User: The surface to cover on the ribosomal protein L7Ae/L30e/S12e/Gadd45 from Aminomonas paucivorans is built mostly from helices, with loops and two strand residues at its edges. It is largely nonpolar, with arginines and acidic residues among the greasy ones. The binder is a nanobody.
Target sequence: MEGGPKREERILGCLGILRRMGALVPGQDRVERALRSSGKWLVLFAEDTNGAVLRRLGALAARQGATIRPLKGIDRRLLGERLGLRPVQVLALPADEPLAERLSGWCDEGSDVHEQNQGV
Starting nanobody, the first reference: QVQLQESGGGLVQAGGSLRLSCAASGSISNINAMGWYRQAPGKEREFVAAIQRGGDTIYADSVKGRFTISRDNAKNTVYLQMNSLKPEDTAVYYCAVYKKPPGPRLYWGQGTQVTVSS

Folding the sequences together gives this model.
């Protein structure tokens, strides 16, 4: 990519808007509670999320039908700093939030596989 | 649970102004923020502006300086003043409300069409 804001800047700016609107659920305890509640969620993991946390919350998210995306290039320190929080490993937001689809797309730009490249 | 009624859309020439309104009714306690999104034909719905319970405002870069969001707390109504309109602002504008838990956190209006002719 060239031109406008880098992928990480787009993601962090978008998360900032969502945080100010009260749409973000930060932190593993709060995300766990959100996943057990009603609604559909997008769950985002910082690049350096602890492996045990990733496995535990990832499994819960999968059981609850949530969408999961890693934040490649964005570690917990950068995430906390840009959101006005302590370092944070995991966030959630409502999946029907239009910014969630934008975030998912930007997250996929940072991987070998994006969209459904399952061949159909 | 929350019903949202938008109004104020229409046809306007470039450079003109429109004011959108969105009245919230029903289960309106614990609203965190009210705001606007828009969707042009063939495009994804995008954020425009929001106003938080405490009065702080948030704007997309594309509308900063041209659009102003405000709220009448007594009427649970949010307004979007749109000045210096451009053809690129043509879209269906949707009101959105964010509530605190429990229950669904995001509610939508039916939308109002804004068309800006060149």
């Amino acid at each position: 990519m060239e031109g406008g804001p880098k992928r990480e800047e787009r993601i962090l700016g978008c998360l900032g808007i969502l945080r100010r609107m009260g749409a973000l659920v930060p932190g593993q305890d709060r995300v766990e509670r959100a996943l057990r509640s009603s609604g559909k969620w997008l769950v985002l993991f910082a690049e350096d999320t602890n492996g045990a946390v990733l496995r535990r919350l990832g499994a819960l998210a999968a059981r609850q039908g949530a969408t999961i995306r890693p934040l490649k290039g964005i570690d917990r320190r950068l995430l906390g700093e840009r959101l006005g929080l302590r370092p944070v490993q995991v966030l959630a937001l409502p999946a029907d939030e239009p910014l969630a689809e934008r975030l998912s797309g930007w997250c996929d730009e940072g991987s070998d596989v994006h969209e459904q490249n399952q061949g159909v | 649970q929350v019903q949202l009624q938008e109004s104020g859309g229409g046809l306007v020439q470039a450079g003109g102004s429109l004011r959108l309104s969105c009245a919230a009714s029903g289960s309106i306690s614990n609203i965190n923020a009210m705001g606007w999104y828009r969707q042009a034909p063939g495009k994804e719905r995008e954020f425009v502006a929001a106003i938080q319970r405490g009065g702080d405002t948030i704007y997309a870069d594309s509308v900063k300086g041209r659009f102003t969001i405000s709220r009448d707390n007594a009427k649970n109504t949010v307004y979007l003043q749109m000045n210096s309109l451009k053809p690129e602002d043509t879209a269906v504008y949707y009101c959105a409300v964010y509530k605190k838990p429990p229950g669904p956190r995001l509610y939508w209006g039916q939308g109002t069409q804004v068309t800006v002719s060149s």
How does the reference sit on that surface?

Model: Both the structures and the binding effects discussed here are computed by a model, not measured. In the modelled complex, the binder's F47 packs on the target's I17, M21 and L99, while I58 covers I17, R20 and M21. Binder Y98, in CDR3, packs on M21 and A23 and hydrogen-bonds to E97. Y37 also bonds to E97, and R45 and W108 lie against P98.

User: Start with CDR1. Can you tell me whether A33->L improves or worsens binding to the target?

Model: Neither; it is predicted to be neutral, so the reference stays as it is. A33 packs on the target's M21, and so does L33. Elsewhere, Y98 gains P94 and P104 gains A23 and V25, but A50 loses M21 and R105 loses its bond to the backbone of G22 and its contact with W41. These gains and losses may simply offset each other.

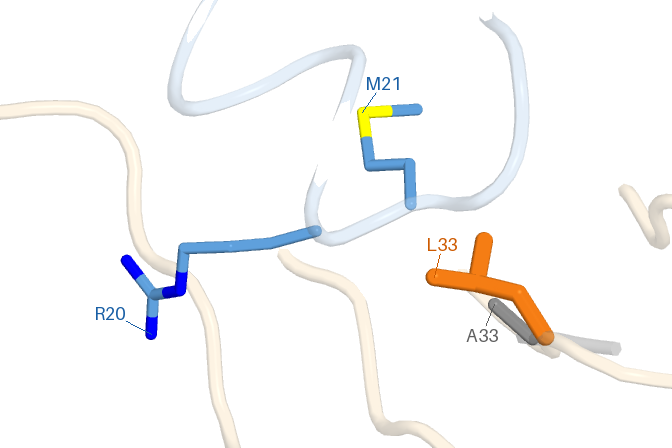
Close-up of A33->L, with the old side chain in gray, the new one in orange and target residues R20 and M21 in blue. The close-ups each come from a single predicted structure, whose polar contacts are dashed; the text counts only contacts that most of the models share.

User: In CDR2, is Q52->W harmful or helpful to the complex with the target?

Model: Harmful, by a large predicted margin, so Q52 stays. Its side chain hydrogen-bonds to the backbone of the target's R20 and packs on that residue. With W52, the model finds no placement it can trust. Tryptophan is much larger and cannot replace glutamine's amide, so bulk, lost polarity or both may be to blame.

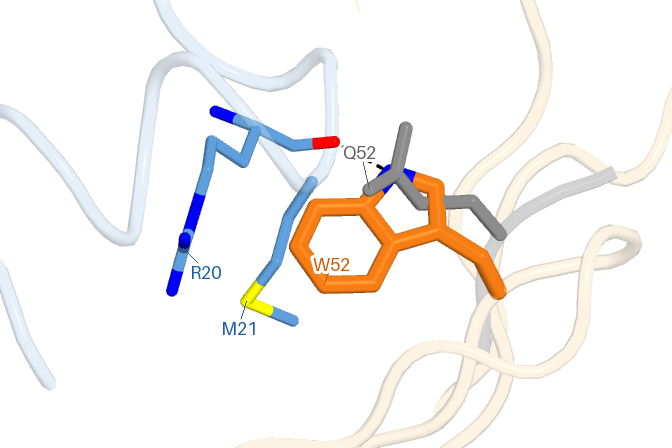
Close-up of Q52->W beside target residues R20 and M21.

User: How would I58->Q, also in CDR2, change the binder's engagement with the target?

Model: It is predicted to leave engagement about unchanged, and the reference keeps I58. Isoleucine packs on the target's I17, R20 and M21; Q58 touches only R20, but adds a hydrogen bond to it. Q52 and T57 both lose their bonds to R20. The new polar contact perhaps makes up for the lost greasy ones.

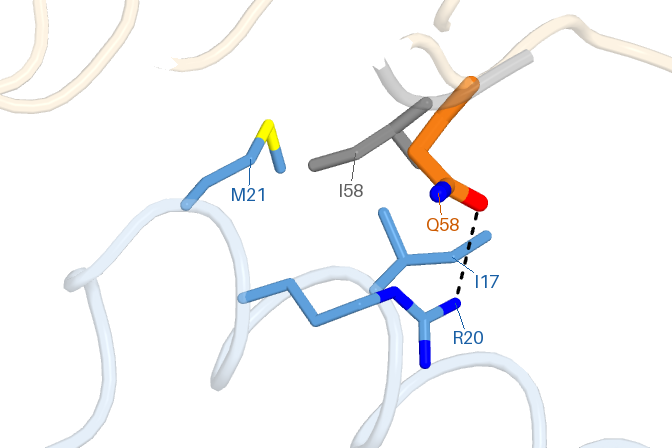
Close-up of I58->Q with target residues I17, R20 and M21.

User: Turning to CDR3, can you tell me whether Y98->K improves or worsens binding to the target?

Model: It worsens it, with a large predicted loss, so the mutant is dropped. Y98 packs on the target's M21 and A23 and hydrogen-bonds to E97. K98 has no reliable modelled position. Lysine could in principle attract the acidic E97, but it has no aromatic ring to lay on the nonpolar residues, which is a likely reason for the loss.

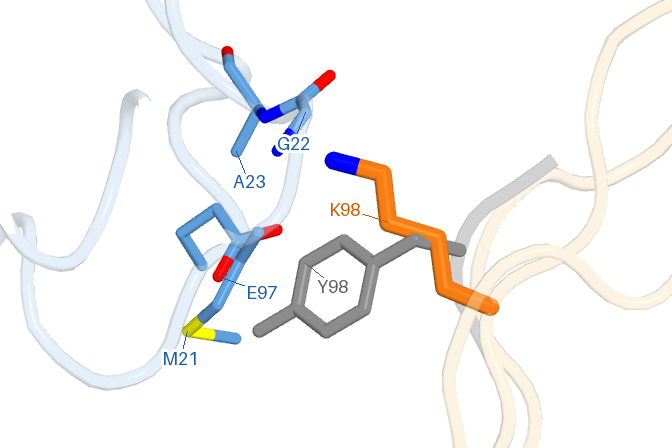
Close-up of Y98->K with target residues M21, G22, A23 and E97.

User: Is Y98->S harmful or helpful to the complex with the target?

Model: Harmful, and again the predicted drop is large; Y98 remains. Serine keeps a hydroxyl but is far smaller and has no ring to cover M21 and A23. The model cannot place S98 with confidence either, which suggests that a hydroxyl alone is not enough here.

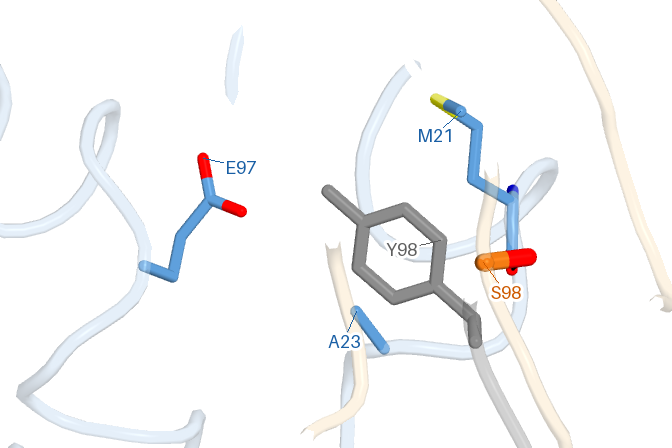
Close-up of Y98->S with target residues M21, A23 and E97.

User: Back at position 52, how would Q52->T change the binder's engagement with the target?

Model: It is predicted to strengthen engagement, and T52 is carried into the reference. The replacement gives up glutamine's bond to the backbone of R20 and leaves only a marginal touch on that residue. Elsewhere, N32 gains a bond to the backbone of the target's M21, and P104 gains packing on A23 and V25, while R105 loses its bond to G22 and L106 its contact with D96. Perhaps the smaller side chain lets neighboring loops settle better, which would also fit the poor result for tryptophan.

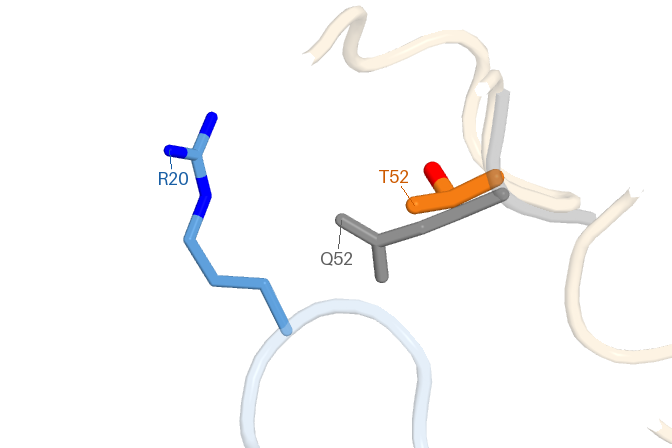
Close-up of Q52->T beside target residue R20.

User: Near the end of CDR3, can you tell me whether R105->K improves or worsens binding to the target?

Model: It improves it, according to the prediction, so K105 joins T52 in the reference. In the current reference R105 only grazes the target's S38, and K105 makes no lasting contact at all. Both side chains are positively charged, and the contacts do not explain the gain.

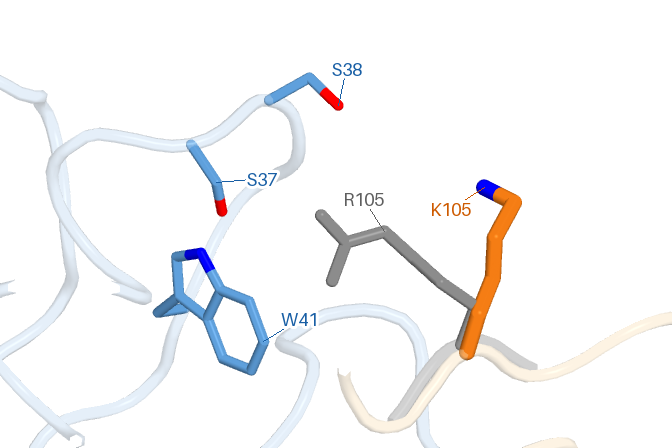
Close-up of R105->K with target residues S37, S38 and W41.

User: In CDR1, is N32->L harmful or helpful to the complex with the target?

Model: Helpful, on the model's prediction, and L32 is carried forward with T52 and K105. N32 hydrogen-bonds to the backbone of the target's M21; L32 packs on G22 instead. Binder K100 also comes near the target's R30, a pairing of like charges that should not help. A greasy side chain may simply suit this largely nonpolar patch better than a polar one.

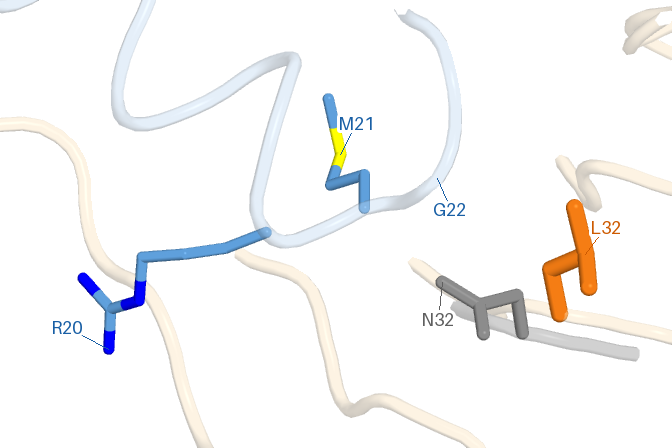
Close-up of N32->L with target residues R20, M21 and G22.

User: How would I58->Y change the binder's engagement with the target?

Model: It is predicted to weaken engagement severely, so I58 is kept. Both I58 and Y58 pack on the target's I17 and R20, but with tyrosine the backbone of T57 loses its hydrogen bond to R20. Since glutamine, also polar, was neutral here in the earlier reference, tyrosine's bulk is a likelier problem than its polarity.

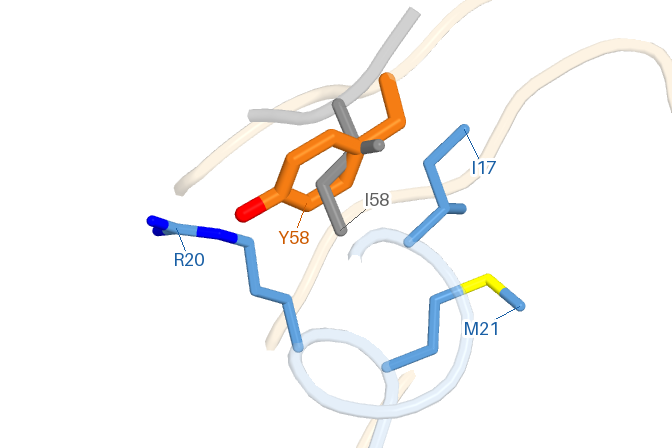
Close-up of I58->Y with target residues I17, R20 and M21.

User: The reference has changed since lysine was tried at position 98. Can you tell me whether Y98->K now improves or worsens binding to the target?

Model: It worsens it, and the predicted loss is still large; the reference is unchanged. Y98 now packs on the target's P94 as well as M21 and A23, and keeps its bond to E97. K98 once more lacks a dependable position. The need for an aromatic ring seems to hold in the new setting.

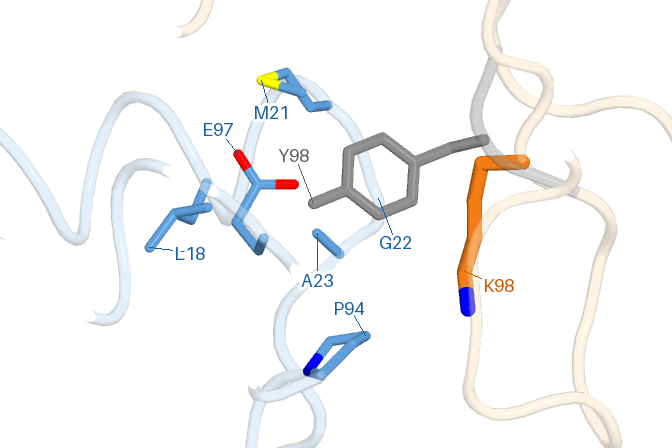
Close-up of Y98->K in the updated reference, with target residues L18, M21, G22, A23, P94 and E97.

User: Is D56->Y, in CDR2, harmful or helpful to the complex with the target?

Model: Harmful, with a large predicted loss, so D56 stays. Its negative charge forms a salt bridge with the target's R20. Y56 still packs on R20 but carries no charge to pair with it, and the T57 backbone bond to R20 disappears too. K100 moves out of reach of R30, yet that relief does not rescue the mutant. Losing the charge pair is the likeliest cause.

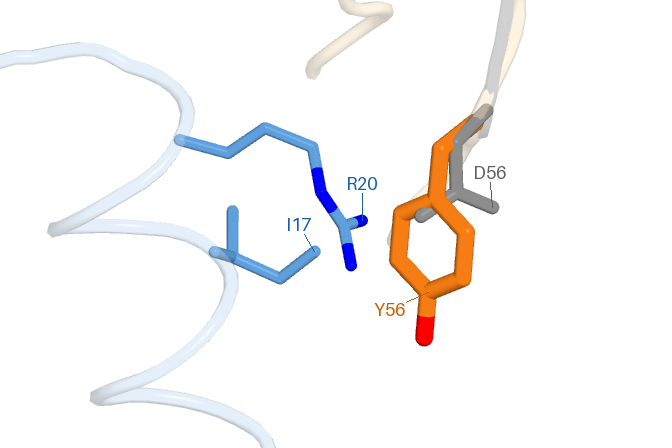
Close-up of D56->Y with target residues I17 and R20, the old binder laid onto the new pose.

User: How would G103->I, in CDR3, change the binder's engagement with the target?

Model: It is predicted to weaken engagement, though less drastically than D56->Y, and G103 is retained. Glycine hardly meets the target's W41, whereas I103 packs on both A34 and W41. Meanwhile L32 loses G22, and K100 no longer sits near R30. More local contact does not mean a better complex; the added bulk may disturb the rest of the fit.

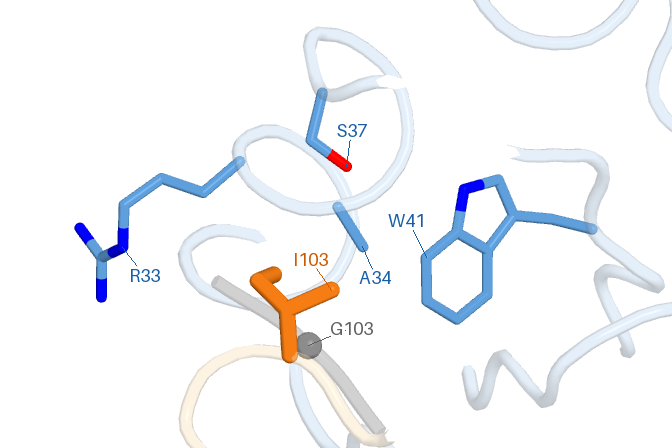
Close-up of G103->I with target residues R33, A34, S37 and W41.

User: And next to it, can you tell me whether P104->S improves or worsens binding to the target?

Model: It worsens it, by a large predicted margin, so P104 is kept. Proline packs on the target's A23, V25, W41 and P94, while S104 holds no steady contact. Binder E44 gains a salt bridge with the target's R102, I58 gains M21 and L106 gains D96, but these do not compensate. Small, polar serine is probably a poor substitute on a nonpolar patch.

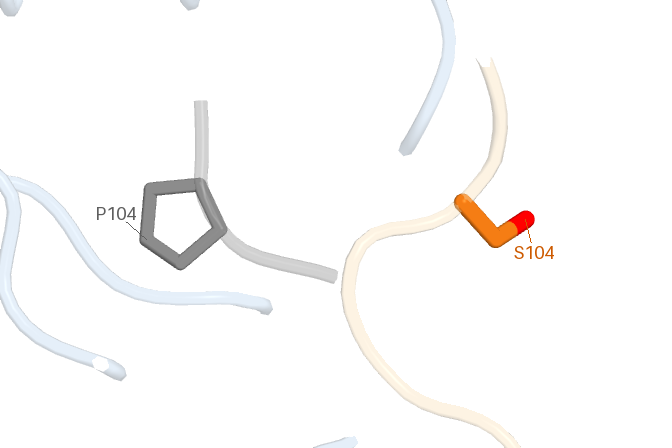
Close-up of P104->S, the old binder laid onto the new pose, with no target residue close enough to be drawn.

User: Is K100->E, in CDR3, harmful or helpful to the complex with the target?

Model: Neither; the prediction is roughly neutral, and the reference keeps K100. Lysine sits near the target's R30, like charge facing like charge. E100 removes that clash, but settles into no steady contact with R30 or anything else on the target. With no new attraction formed, little appears to be gained.

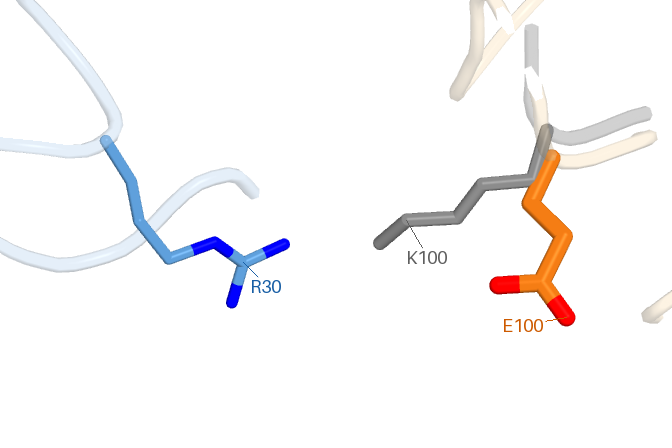
Close-up of K100->E beside target residue R30.

User: How would Y98->W change the binder's engagement with the target?

Model: It is predicted to weaken engagement greatly, so Y98 stays. W98 still packs on the target's M21, A23 and P94, and also on E97, but the hydrogen bond to E97 is gone. Keeping an aromatic ring is therefore not sufficient. Losing the hydroxyl probably matters, though tryptophan's larger size could contribute.

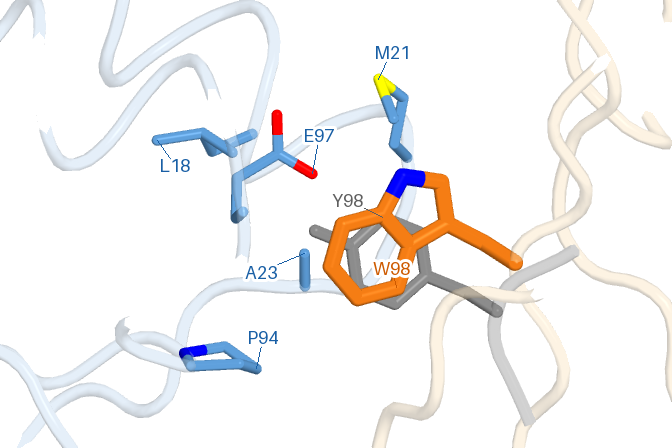
Close-up of Y98->W with target residues L18, M21, A23, P94 and E97.

User: In CDR2, can you tell me whether T57->L improves or worsens binding to the target?

Model: Neither; it is predicted to be neutral, and T57 stays. The hydrogen bond to the target's R20 comes from the binder's backbone at this position, and L57 makes it too. That probably explains why the change of side chain matters so little.

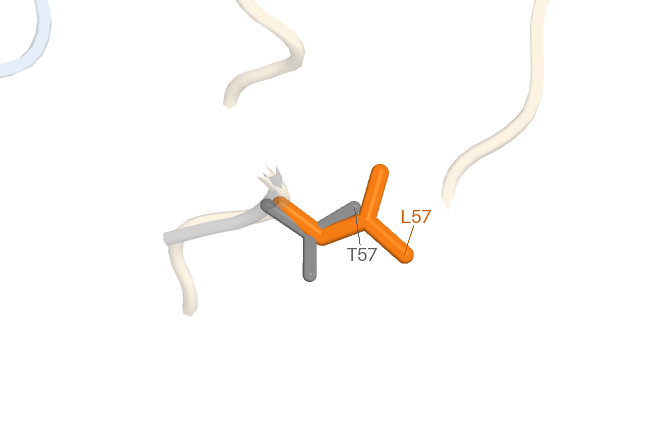
Close-up of T57->L, with no target residue close enough to be drawn.

User: Which design is the overall best, and what does this target want from a binder?

Model: The best is the reference carrying N32->L, Q52->T and R105->K, predicted to bind far better than the starting nanobody.
Final sequence: QVQLQESGGGLVQAGGSLRLSCAASGSISNILAMGWYRQAPGKEREFVAAITRGGDTIYADSVKGRFTISRDNAKNTVYLQMNSLKPEDTAVYYCAVYKKPPGPKLYWGQGTQVTVSS

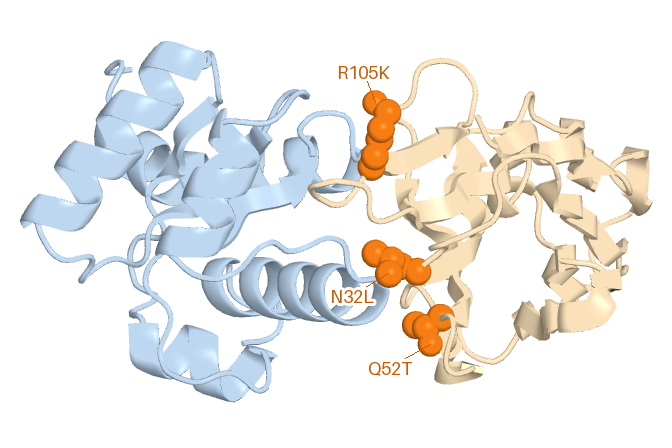
The whole final complex, with the target in pale blue, the binder in pale orange and the side chains that differ from the start as orange spheres.

User: What should a designer take from the positions tried?

Model: The predictions favor tyrosine at position 98, where a ring covers M21, A23 and P94 while a hydrogen bond reaches E97; lysine, serine and tryptophan all fall far short. They favor proline at 104 against A23, V25, W41 and P94, and an acidic residue at 56 to pair with R20.

At 52, small threonine does better than glutamine, and bulky tryptophan is best avoided. Position 32 favors greasy leucine over asparagine. Position 58 suits isoleucine and tolerates glutamine, at least in the starting design, but not tyrosine. Glycine at 103 is better left without a bulky side chain.

Other positions are more forgiving: alanine or leucine at 33, threonine or leucine at 57, and either charge at 100. Lysine is favored over arginine at 105, for reasons the contacts do not reveal. Framework residues Y37, R45, F47 and W108 also carry much of the modelled interface, but no replacement tests them, so keeping them is a cautious choice, not a demonstrated need.